The target was the Saccharomyces cerevisiae protein PET54: MKASSKAIKLVLDHLKSTGRVLGSVESGNSATISEKTASVNKQQQLQEKKPSVLQYRSYNPYLVKEDFLSILPENLYKKRGQFTNELDFQLMKVRDPKYFQFKDQYYLFFNDYNSLTEYIKLTKHSRINKIRVKMTPLAQPLPTLLTKLQRYSKNLYNAFRSSEQYFEGLNEKVDVSGEFTTNQLRSILDSVEEIENKSVLVWNIPTKLRSHDILNYFWFYNIRSSFKIYWDDEMKRNLRFISFENSHDAYRFKRNYHGLLAKELLTLSEKGDAADYSLEMDDSKILIEHLSE

The starting design was a helical minibinder of 102 residues: SDEVRYLLERARFLLLYAKWLIRFAEYLADQGDYETAIELFNEALEFLEKALDLLDQARKKAEELGDPSLAEKIRDLMKEAREKLEEAEELIQRAEQMLKEK

Structure prediction before any mutation:
């Protein structure tokens, strides 16, 4: 069942508004009936709640959910590596919230902690691409994780809409309060994935090409937003965020332009004075990363 | 301080760009385009060296400010950058050998 555009907008608007944290039900109850029960409950309320999230560190940015499902025992593996039981999880490639660059790690979001521990048990001797798996429960307290996810989601949503919202939003506080539910967390992750599917990061589009030049030249790609996230004048390199109305156009854009010489783009766009461009970005190639890959 | 933050932001950006160049160059080498791969590996080396220079400046400033925890984090980034530099140098030598045998 796919989420409607209305449902996605509702979740994104909620994350944007006040930073209120959606409540959740604690899955574990380990409190003992004794004089220490009150003390244990207070410590659990002091942000000792641990999220049901596994961290996997890997330099490889191309891992997909199937890579994490295929290392489970064969009798638990169904369809395209999708479980129909409690061991199902959502995979997230962890990116920094400012430049959206891969941070050499993945999060696996489980429904509850028992599922997480069972996954560790079942995979502790497994390998992904011949590298022994080391899955580590995320040590961060739940409020810290929620703040991190809300910061990333807000920055990504703002970038998807416009450069003005992205840059204005970088310094805004993310207010995290209350409880959250597994359904709301999944909705947040689904909406992030939806935006990532429609977004690319592009190195080295010539600086002479402004956002409207990009939109005009690439009109048939249905570009929603395009702007420079960062540039370094000394090293003459820049990073641009481009979002599309659909994921097919994001994929097609990468396929067609990844590895193209930047000076060739100036020629195609009819914006380039070849002499000016040659002086600044001689041999730069356009390098494209699709956020969902 | 603002200076250390600025140096770190630049260094991280250049390091990420160099990592991208290496990944793309490895792909090209796998496809047999060793000449282009070597060019990109060499560009990655240039950016890694600049990143290391910025990180070294940031580390020295963090030590002057009396923040050893920050200085140690910067040393970890420098170690990562040096490892990538060595990796790229090895990949260049392998690609040059493959080109020579071609």
């Amino acid at each position: 069942m796919k989420a409607s555009s209305k449902a996605i907008k509702l979740v994104l608007d909620h994350l944007k508004s006040t930073g209120r944290v959606l409540g959740s039900v604690e899955s574990g109850n380990s409190a003992t009936i004794s004089e220490k029960t009150a003390s244990v409950n207070k410590q659990q309320q002091l942000q000792e709640k641990k999220p049901s999230v596994l961290q996997y560190r890997s330099y490889n940015p191309y891992l997909v959910k199937e890579d994490f499902l295929s290392i489970l025992p064969e009798n638990l593996y169904k369809k395209r590596g999708q479980f129909t039981n409690e061991l199902d999880f959502q995979l997230m490639k962890v990116r920094d919230p400012k430049y959206f660059q891969f941070k050499d790690q993945y999060y696996l979001f489980f429904n509850d902690y028992n599922s997480l521990t069972e996954y560790i048990k079942l995979t502790k001797h497994s390998r992904i691409n011949k590298i022994r798996v080391k899955m580590t429960p995320l040590a961060q307290p739940l409020p810290t994780l929620l703040t991190k996810l809300q910061r990333y989601s807000k920055n990504l949503y703002n970038a998807f809409r416009s450069s003005e919202q992205y840059f204005e939003g970088l310094n805004e506080k993310v207010d995290v309060s209350g409880e959250f539910t597994t359904n709301q967390l999944r909705s947040i992750l689904d909406s992030v994935e939806e935006i990532e599917n429609k977004s690319v990061l592009v190195w080295n589009i010539p600086t002479k090409l402004r956002s409207h030049d990009i939109l005009n030249y690439f009109w048939f790609y249905n570009i929603r937003s395009s702007f420079k996230i960062y540039w370094d004048d000394e090293m003459k390199r820049n990073l641009r965020f481009i979002s599309f109305e659909n994921s097919h156009d994001a994929y097609r854009f990468k396929r067609n332009y990844h590895g193209l010489l930047a000076k060739e783009l100036l020629t195609l766009s009819e914006k380039g004075d070849a002499a000016d461009y040659s002086l600044e970005m001689d041999d730069s190639k356009i390098l494209i990363e699709h956020l969902s890959e | 301080s603002d200076e250390v933050r600025y140096l770190l932001e630049r260094a991280r950006f250049l390091l990420l760009y160099a990592k991208w160049l290496i990944r793309f160059a490895e792909y090209l080498a796998d496809q047999g385009d060793y000449e282009t791969a070597i060019e990109l590996f060499n560009e990655a080396l240039e950016f890694l060296e600049k990143a290391l220079d910025l990180l070294d400046q940031a580390r020295k400033k963090a030590e002057e400010l009396g923040d050893p925890s920050l200085a140690e984090k910067i040393r970890d980034l420098m170690k990562e950058a040096r490892e990538k530099l060595e990796e790229a140098e090895e990949l260049i030598q392998r690609a040059e050998q493959m080109l020579k045998e071609k």

The site combined aromatic surfaces with charged residues. On binder helix 1, F13 lay against target W203, Y230 and L239, Y17 against W203 and R237, and W20 against H258 and E289, while binder R10 paired with target D232 and E234. Helix 2 covered target M235 and formed salt bridges to E234 and R237.

All structures were computed, and each outcome came from comparing predicted interfaces, with nothing measured. Every round altered the reference, meaning the best design so far, and substitutions always refer to the binder.

## Round 1

L16F, K19Q and F47M left predicted affinity about the same, so the starting design remained the reference. F16 added target Y99 to its contact with Q101, and M47 kept the contacts of F47. Q19 traded a salt bridge with target D104 for packing against I8, so gains and losses may have cancelled.

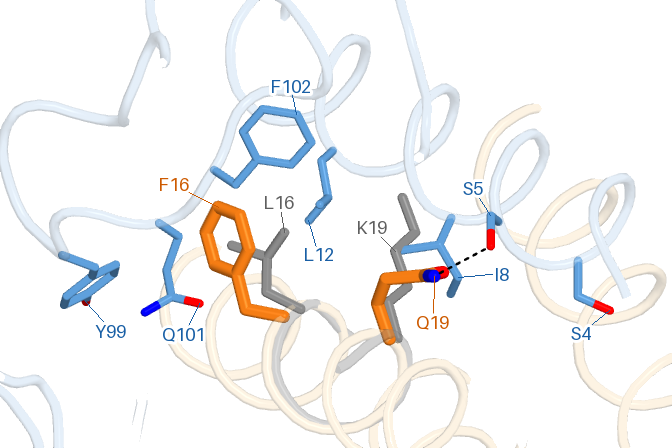
L16F and K19Q near target I8, Y99 and Q101, with old side chains gray, new ones orange and target residues blue. Dashes in these pictures mark polar contacts in a single prediction; the discussion ignores those that don't recur across predictions.

## Round 2

With L16F, K19Q and F47V, computed binding hardly moved, and the reference stood. F16 spread across target D96, Y99 and Q101. Against that, Q19 made a hydrogen bond to target D104 in place of the salt bridge, and the small V47 only grazed target M235.

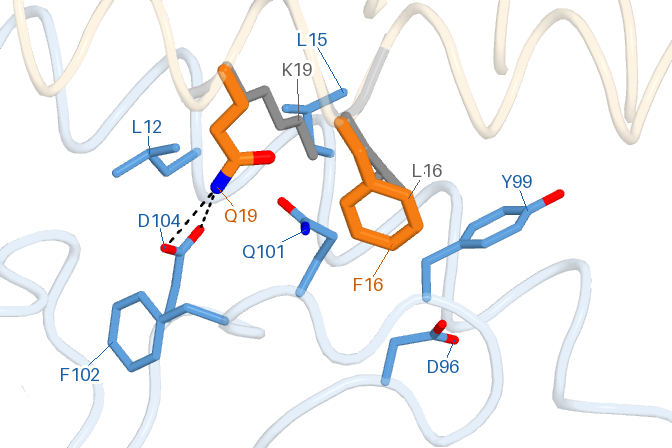
L16F and K19Q with target D96, Y99, Q101 and D104.

## Round 3

R23L and F47I were favored by the calculation and entered the reference. L23 kept the contact with target P61, while I47 left target R237 and scarcely reached M235. The binder shifted, bringing its F13 onto target Y99 and its W20 onto P61. The benefit may have come from this reseating, though neither substitution was isolated.

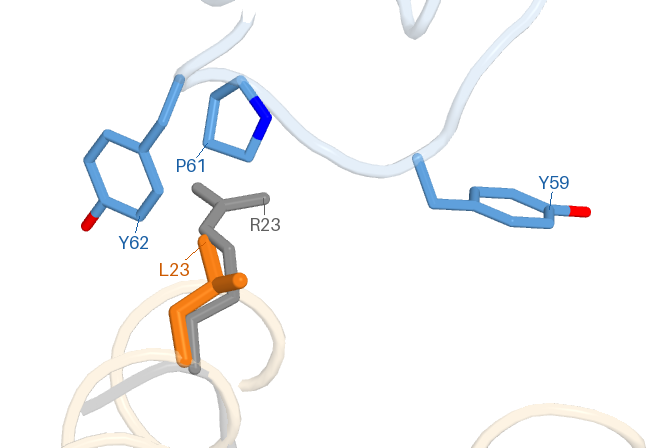
R23L beside target Y59, P61 and Y62.

## Round 4

R10Y, Y17Q and K19M made predicted affinity far lower and were discarded. The binder could no longer be placed reliably. The old residues had supplied salt bridges to target D232, E234 and D104, packing against W203, and hydrogen bonds to N204 and R237, plausibly too much to remove at once.

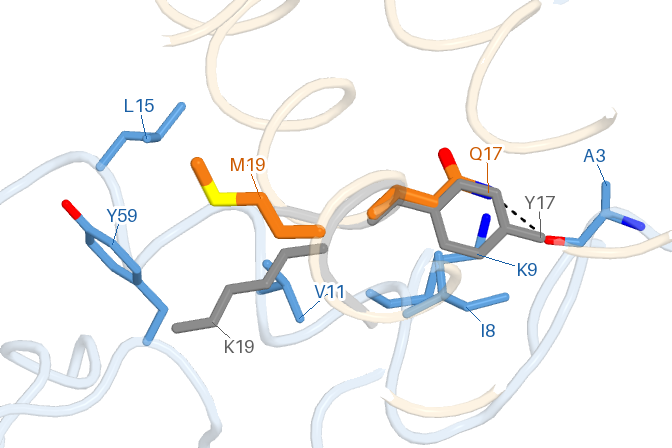
Y17Q and K19M with target I8, V11, L15 and Y59.

## Round 5

Computed binding went up with L16M alone, which was carried forward. Leucine had rested on target Q101, whereas methionine only brushed Q101 and F102 in a shifted pose. These contacts did not explain the gain, although a flexible, unbranched chain may have let the helix settle more easily.

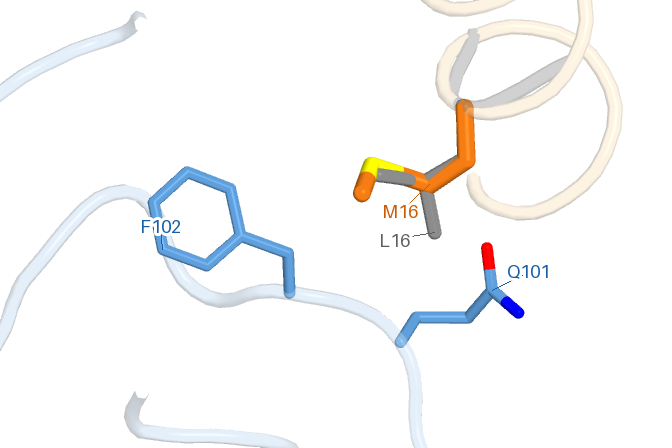
L16M next to target Q101 and F102.

## Round 6

K19Q, L23R and I47Y were strongly disfavored by the calculation and were dropped. The old side chains had met target D104, P61 and, faintly, M235, but the variant's placement was too uncertain to assign contacts. One possible cause was the bulky, hydroxyl-bearing tyrosine at position 47.

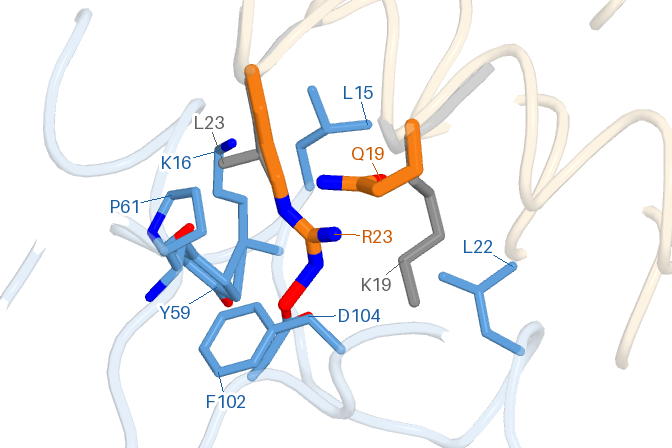
L23R and K19Q with target P61, F102 and D104.

## Round 7

After Y6I and F24L, predicted affinity was slightly lower, and the reference was kept. Position 6 had no stable contact either way. F24 had lain against target H258, G259 and L287, whereas L24 merely skimmed G259, K285 and L287, suggesting that the ring filled this patch better.

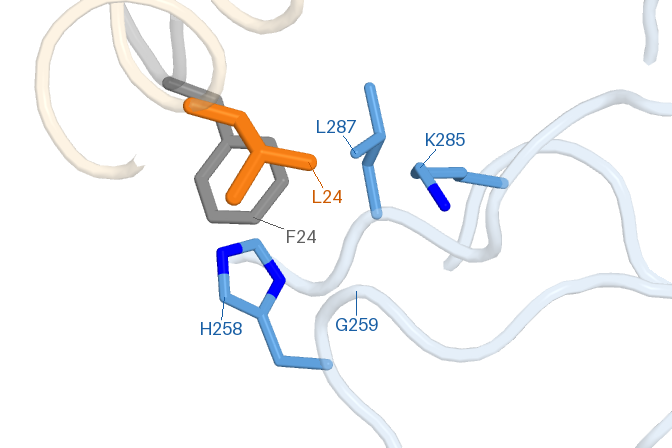
F24L with target H258, G259, K285 and L287.

## Round 8

K19Q, L23R and D53K sent computed binding up slightly, giving a new reference. Q19 released target D104, and the restored R23 took over that salt bridge while packing against P61 and F102. Position 53 stayed clear of the target, and binder F13 gained target R237 and N238. Since K19Q and L23R were tolerated here, I47Y became the likelier culprit in round 6.

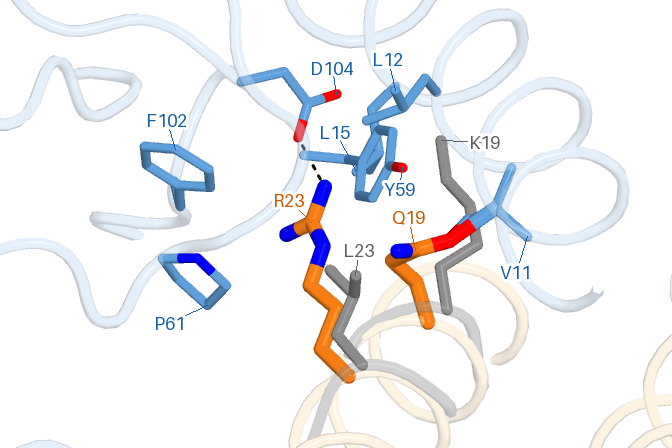
L23R and K19Q near target Y59, P61, F102 and D104.

## Round 9

M16F, F24L and K53D gave lower predicted affinity and were not kept. F16 added target V21 and D96 to methionine's partners, Y99 and Q101. Position 24 exchanged target H258 for L287, position 53 remained out of contact, and binder F13 lost target R237. The larger residue at 16 may have gained contacts at its neighbors' expense.

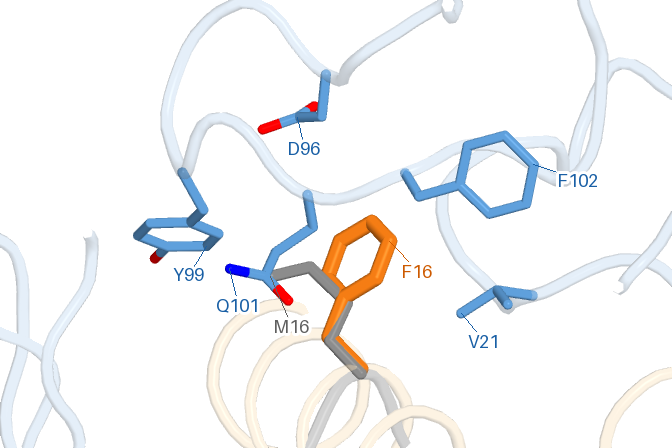
M16F among target V21, D96, Y99 and Q101.

## Round 10

With M16F, K53D and K102R, computed binding went down, leaving the reference in place. Only position 16 touched the target, where the ring added D96 and H14, with a backbone hydrogen bond to the latter. Elsewhere, binder Y27 lost target Y62 and binder E39 lost its salt bridge to K285, which perhaps outweighed those additions.

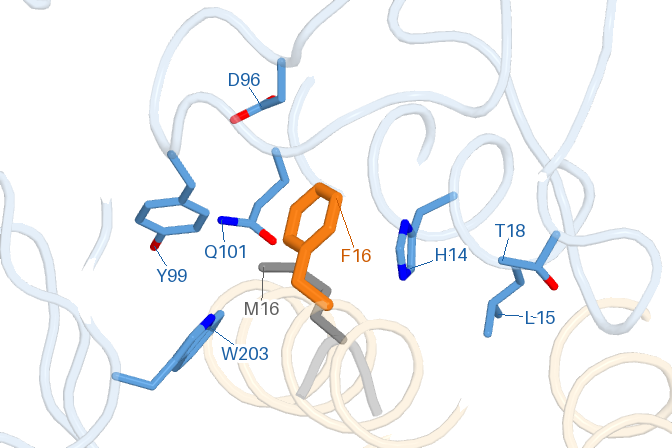
M16F with target H14, D96, Y99 and Q101.

## Round 11

M16F, W20Y and K53D were disfavored by the calculation and set aside. Y20 preserved tryptophan's packing against target W203, L287 and E289, but its hydrogen bond went to the backbone of I288 instead of E289. F16 again reached target D96. Because M16F and K53D recurred in rounds 9 to 11, W20Y could not be assigned the loss.

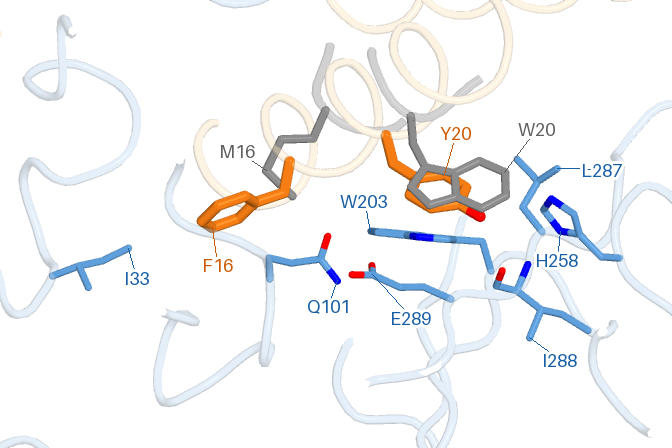
W20Y and M16F with target Q101, W203, I288 and E289.

## Round 12

K53D and K84R produced higher predicted affinity, and both were adopted. Unlike lysine, R84 on helix 3 reached target A7, I8 and V11 and hydrogen-bonded to the backbone of A7. D53 made no contact, but nearby binder K50 gained a salt bridge to target E234, so either substitution could have helped. The result also pointed to M16F as the likelier liability in the preceding rounds.

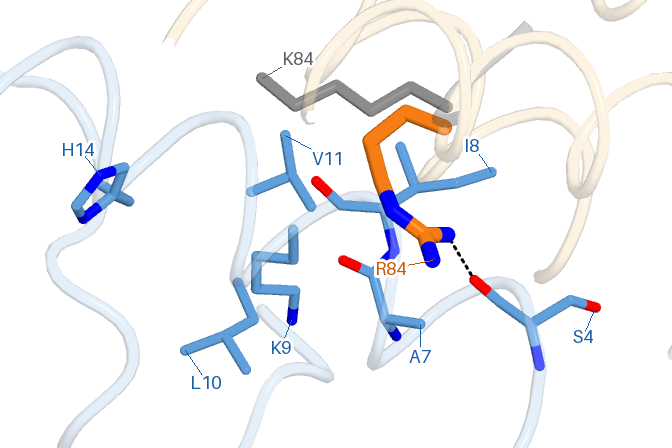
K84R alongside target A7, I8 and V11.

## Round 13

Under M16F, R23H and R84K, computed binding went down sharply, and the reference held. H23 retained target P61 and gained Y59 but lost the D104 salt bridge, as expected of a shorter, mostly neutral side chain. F16 added target H14, D96 and W203, and K84 moved from the target's A7 patch to T18. The new contacts evidently did not compensate.

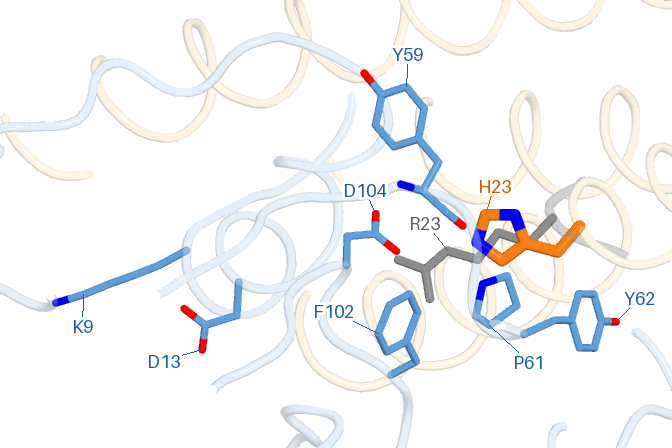
R23H with target Y59, P61 and D104.

## Round 14

R84K and E87Q were neither favored nor disfavored by the calculation, so the reference was unchanged. K84 lost all of arginine's target contacts, and Q87 lost a faint touch on target S4 and A7. This suggested that the helix 3 contacts gained in round 12 contributed little.

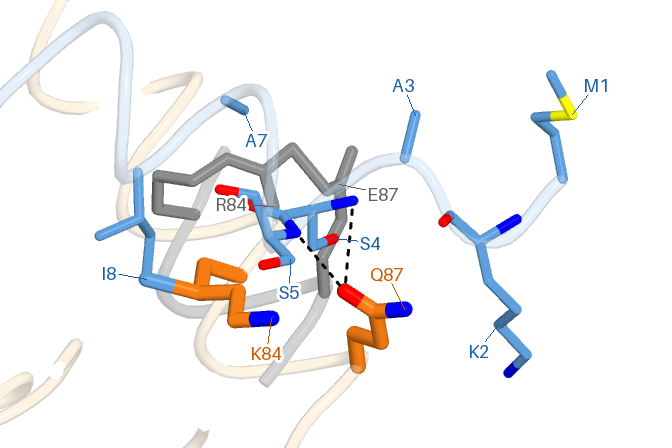
R84K and E87Q with target S4, A7 and I8.

## Round 15

Predicted affinity was far lower with R12Y, M16F and R84K, which were rejected. Y12 met target L15 and Y99, where arginine had had no stable partner. F16 added target L12, and K84 stayed beside target A7 and I8. The contacts offered no clear explanation, though two new rings may have crowded target Y99.

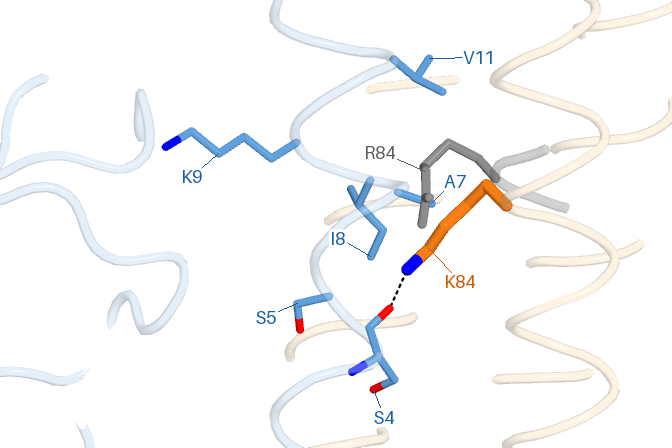
R84K near target S4, A7 and I8.

## Round 16

L28E and R84K were heavily disfavored by the calculation and went no further. The pose shifted, and K84 left the target's A7 patch to pair with D104. Position 28 had no lasting target contact in either form. As R84K had been tolerated in round 14, the likelier cause was a charge replacing a leucine that may have supported the binder's own fold.

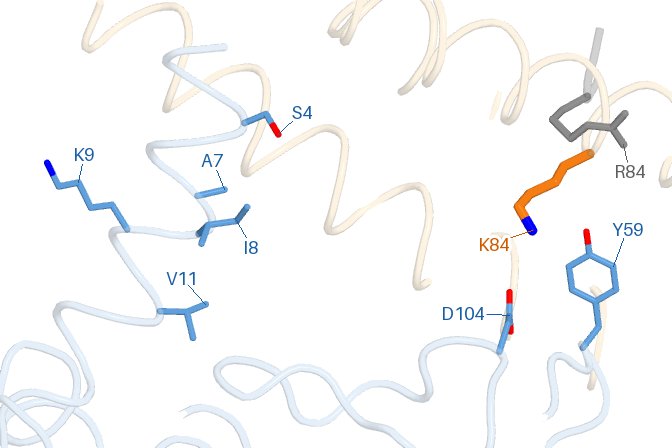
R84K with target A7, Y59 and D104.

## Round 17

R12K and R84K left computed binding essentially level, and the reference stayed. Neither lysine engaged the target in the shifted pose. Once again, the contacts of R84 with target A7, I8 and V11 appeared dispensable.

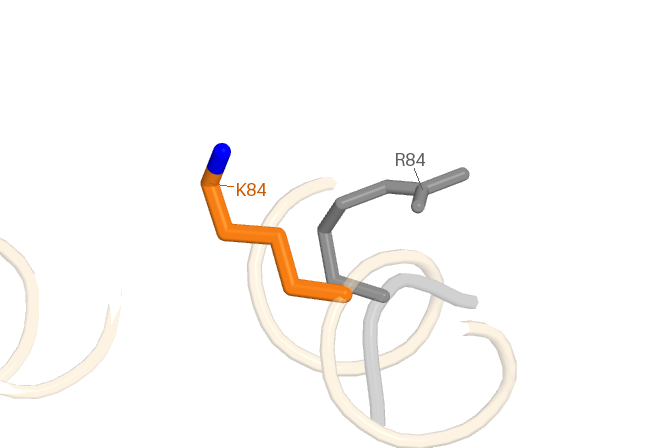
R84K, with no target residue near enough to be drawn.

## Round 18

With R12Q and R84K, predicted affinity was slightly higher, and this variant became the reference. Q12 lightly touched target Y99, while K84 gave up arginine's contacts. Only position 12 differed from the round 17 variant, suggesting that a neutral amide suited it a little better than a positive charge.

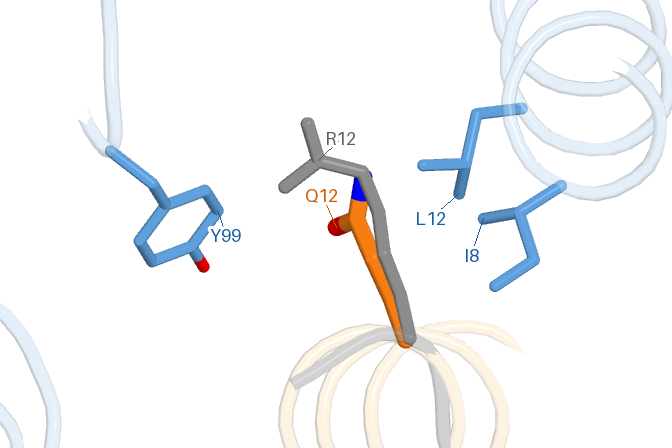
R12Q with target I8, L12 and Y99.

## Round 19

Q12R, M16F and E46L drove computed binding far down and were not retained. R12 formed a salt bridge with target D96 and packed against Y99, F16 also reached D96, and L46, like the glutamate before it, hardly met target M235. The contacts did not account for the drop, but it matched the other variants carrying M16F.

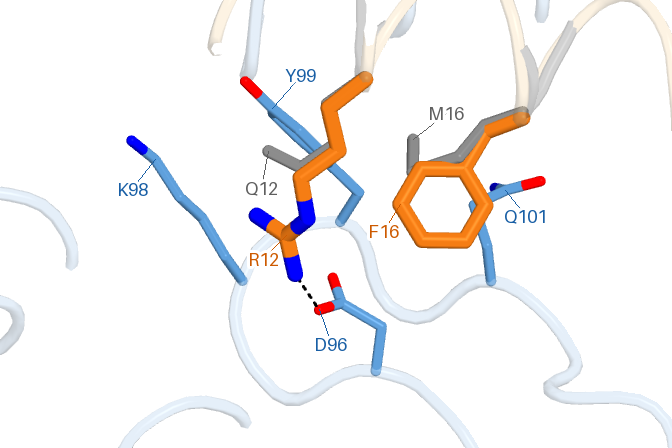
Q12R and M16F with target D96, K98, Y99 and Q101.

## The resulting design

The best design overall came from round 18: SDEVRYLLERAQFLLMYAQWLIRFAEYLADQGDYETAIELFNEALEILEKALDLLDQARKKAEELGDPSLAEKIRDLMKEAREKLEEAEELIQRAEQMLKEK

It differed from the start by R12Q, L16M, K19Q and F47I. Its predicted affinity was far higher, and its interface was modelled with confidence.

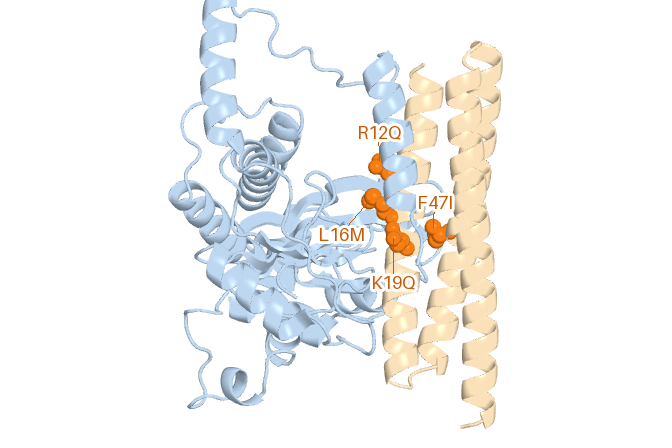
The whole final complex, with the target pale blue, the binder pale orange and side chains that differ from the start as orange spheres.

## What the predictions favored

The favored designs kept an aromatic face on helix 1. Binder F13 sat among target W203, Y230 and L239, while Y17 and W20 both packed against W203 and hydrogen-bonded to N204 and E289, respectively. Binder F24 covered target H258, and Y27 met Y62. Complementary charges surrounded this face: binder R10 paired with target D232 and E234, R23 with D104, E43 with R237, and K50 with E234. None of these residues was varied alone, so their roles rested largely on the modelled contacts.

The predictions favored flexible methionine at binder position 16, beside target Y99 and Q101, and more mildly a neutral glutamine at 12. Compact isoleucine at 47 was favored in combination, as was glutamine at 19 when R23 supplied the charge for target D104.

They argued against replacing M16 with phenylalanine, which lost in every combination despite touching more of the target, and against removing R10, Y17 and K19 together. Tyrosine at 47, histidine at 23 and glutamate at 28 were also suspect, although each was tried only alongside other substitutions.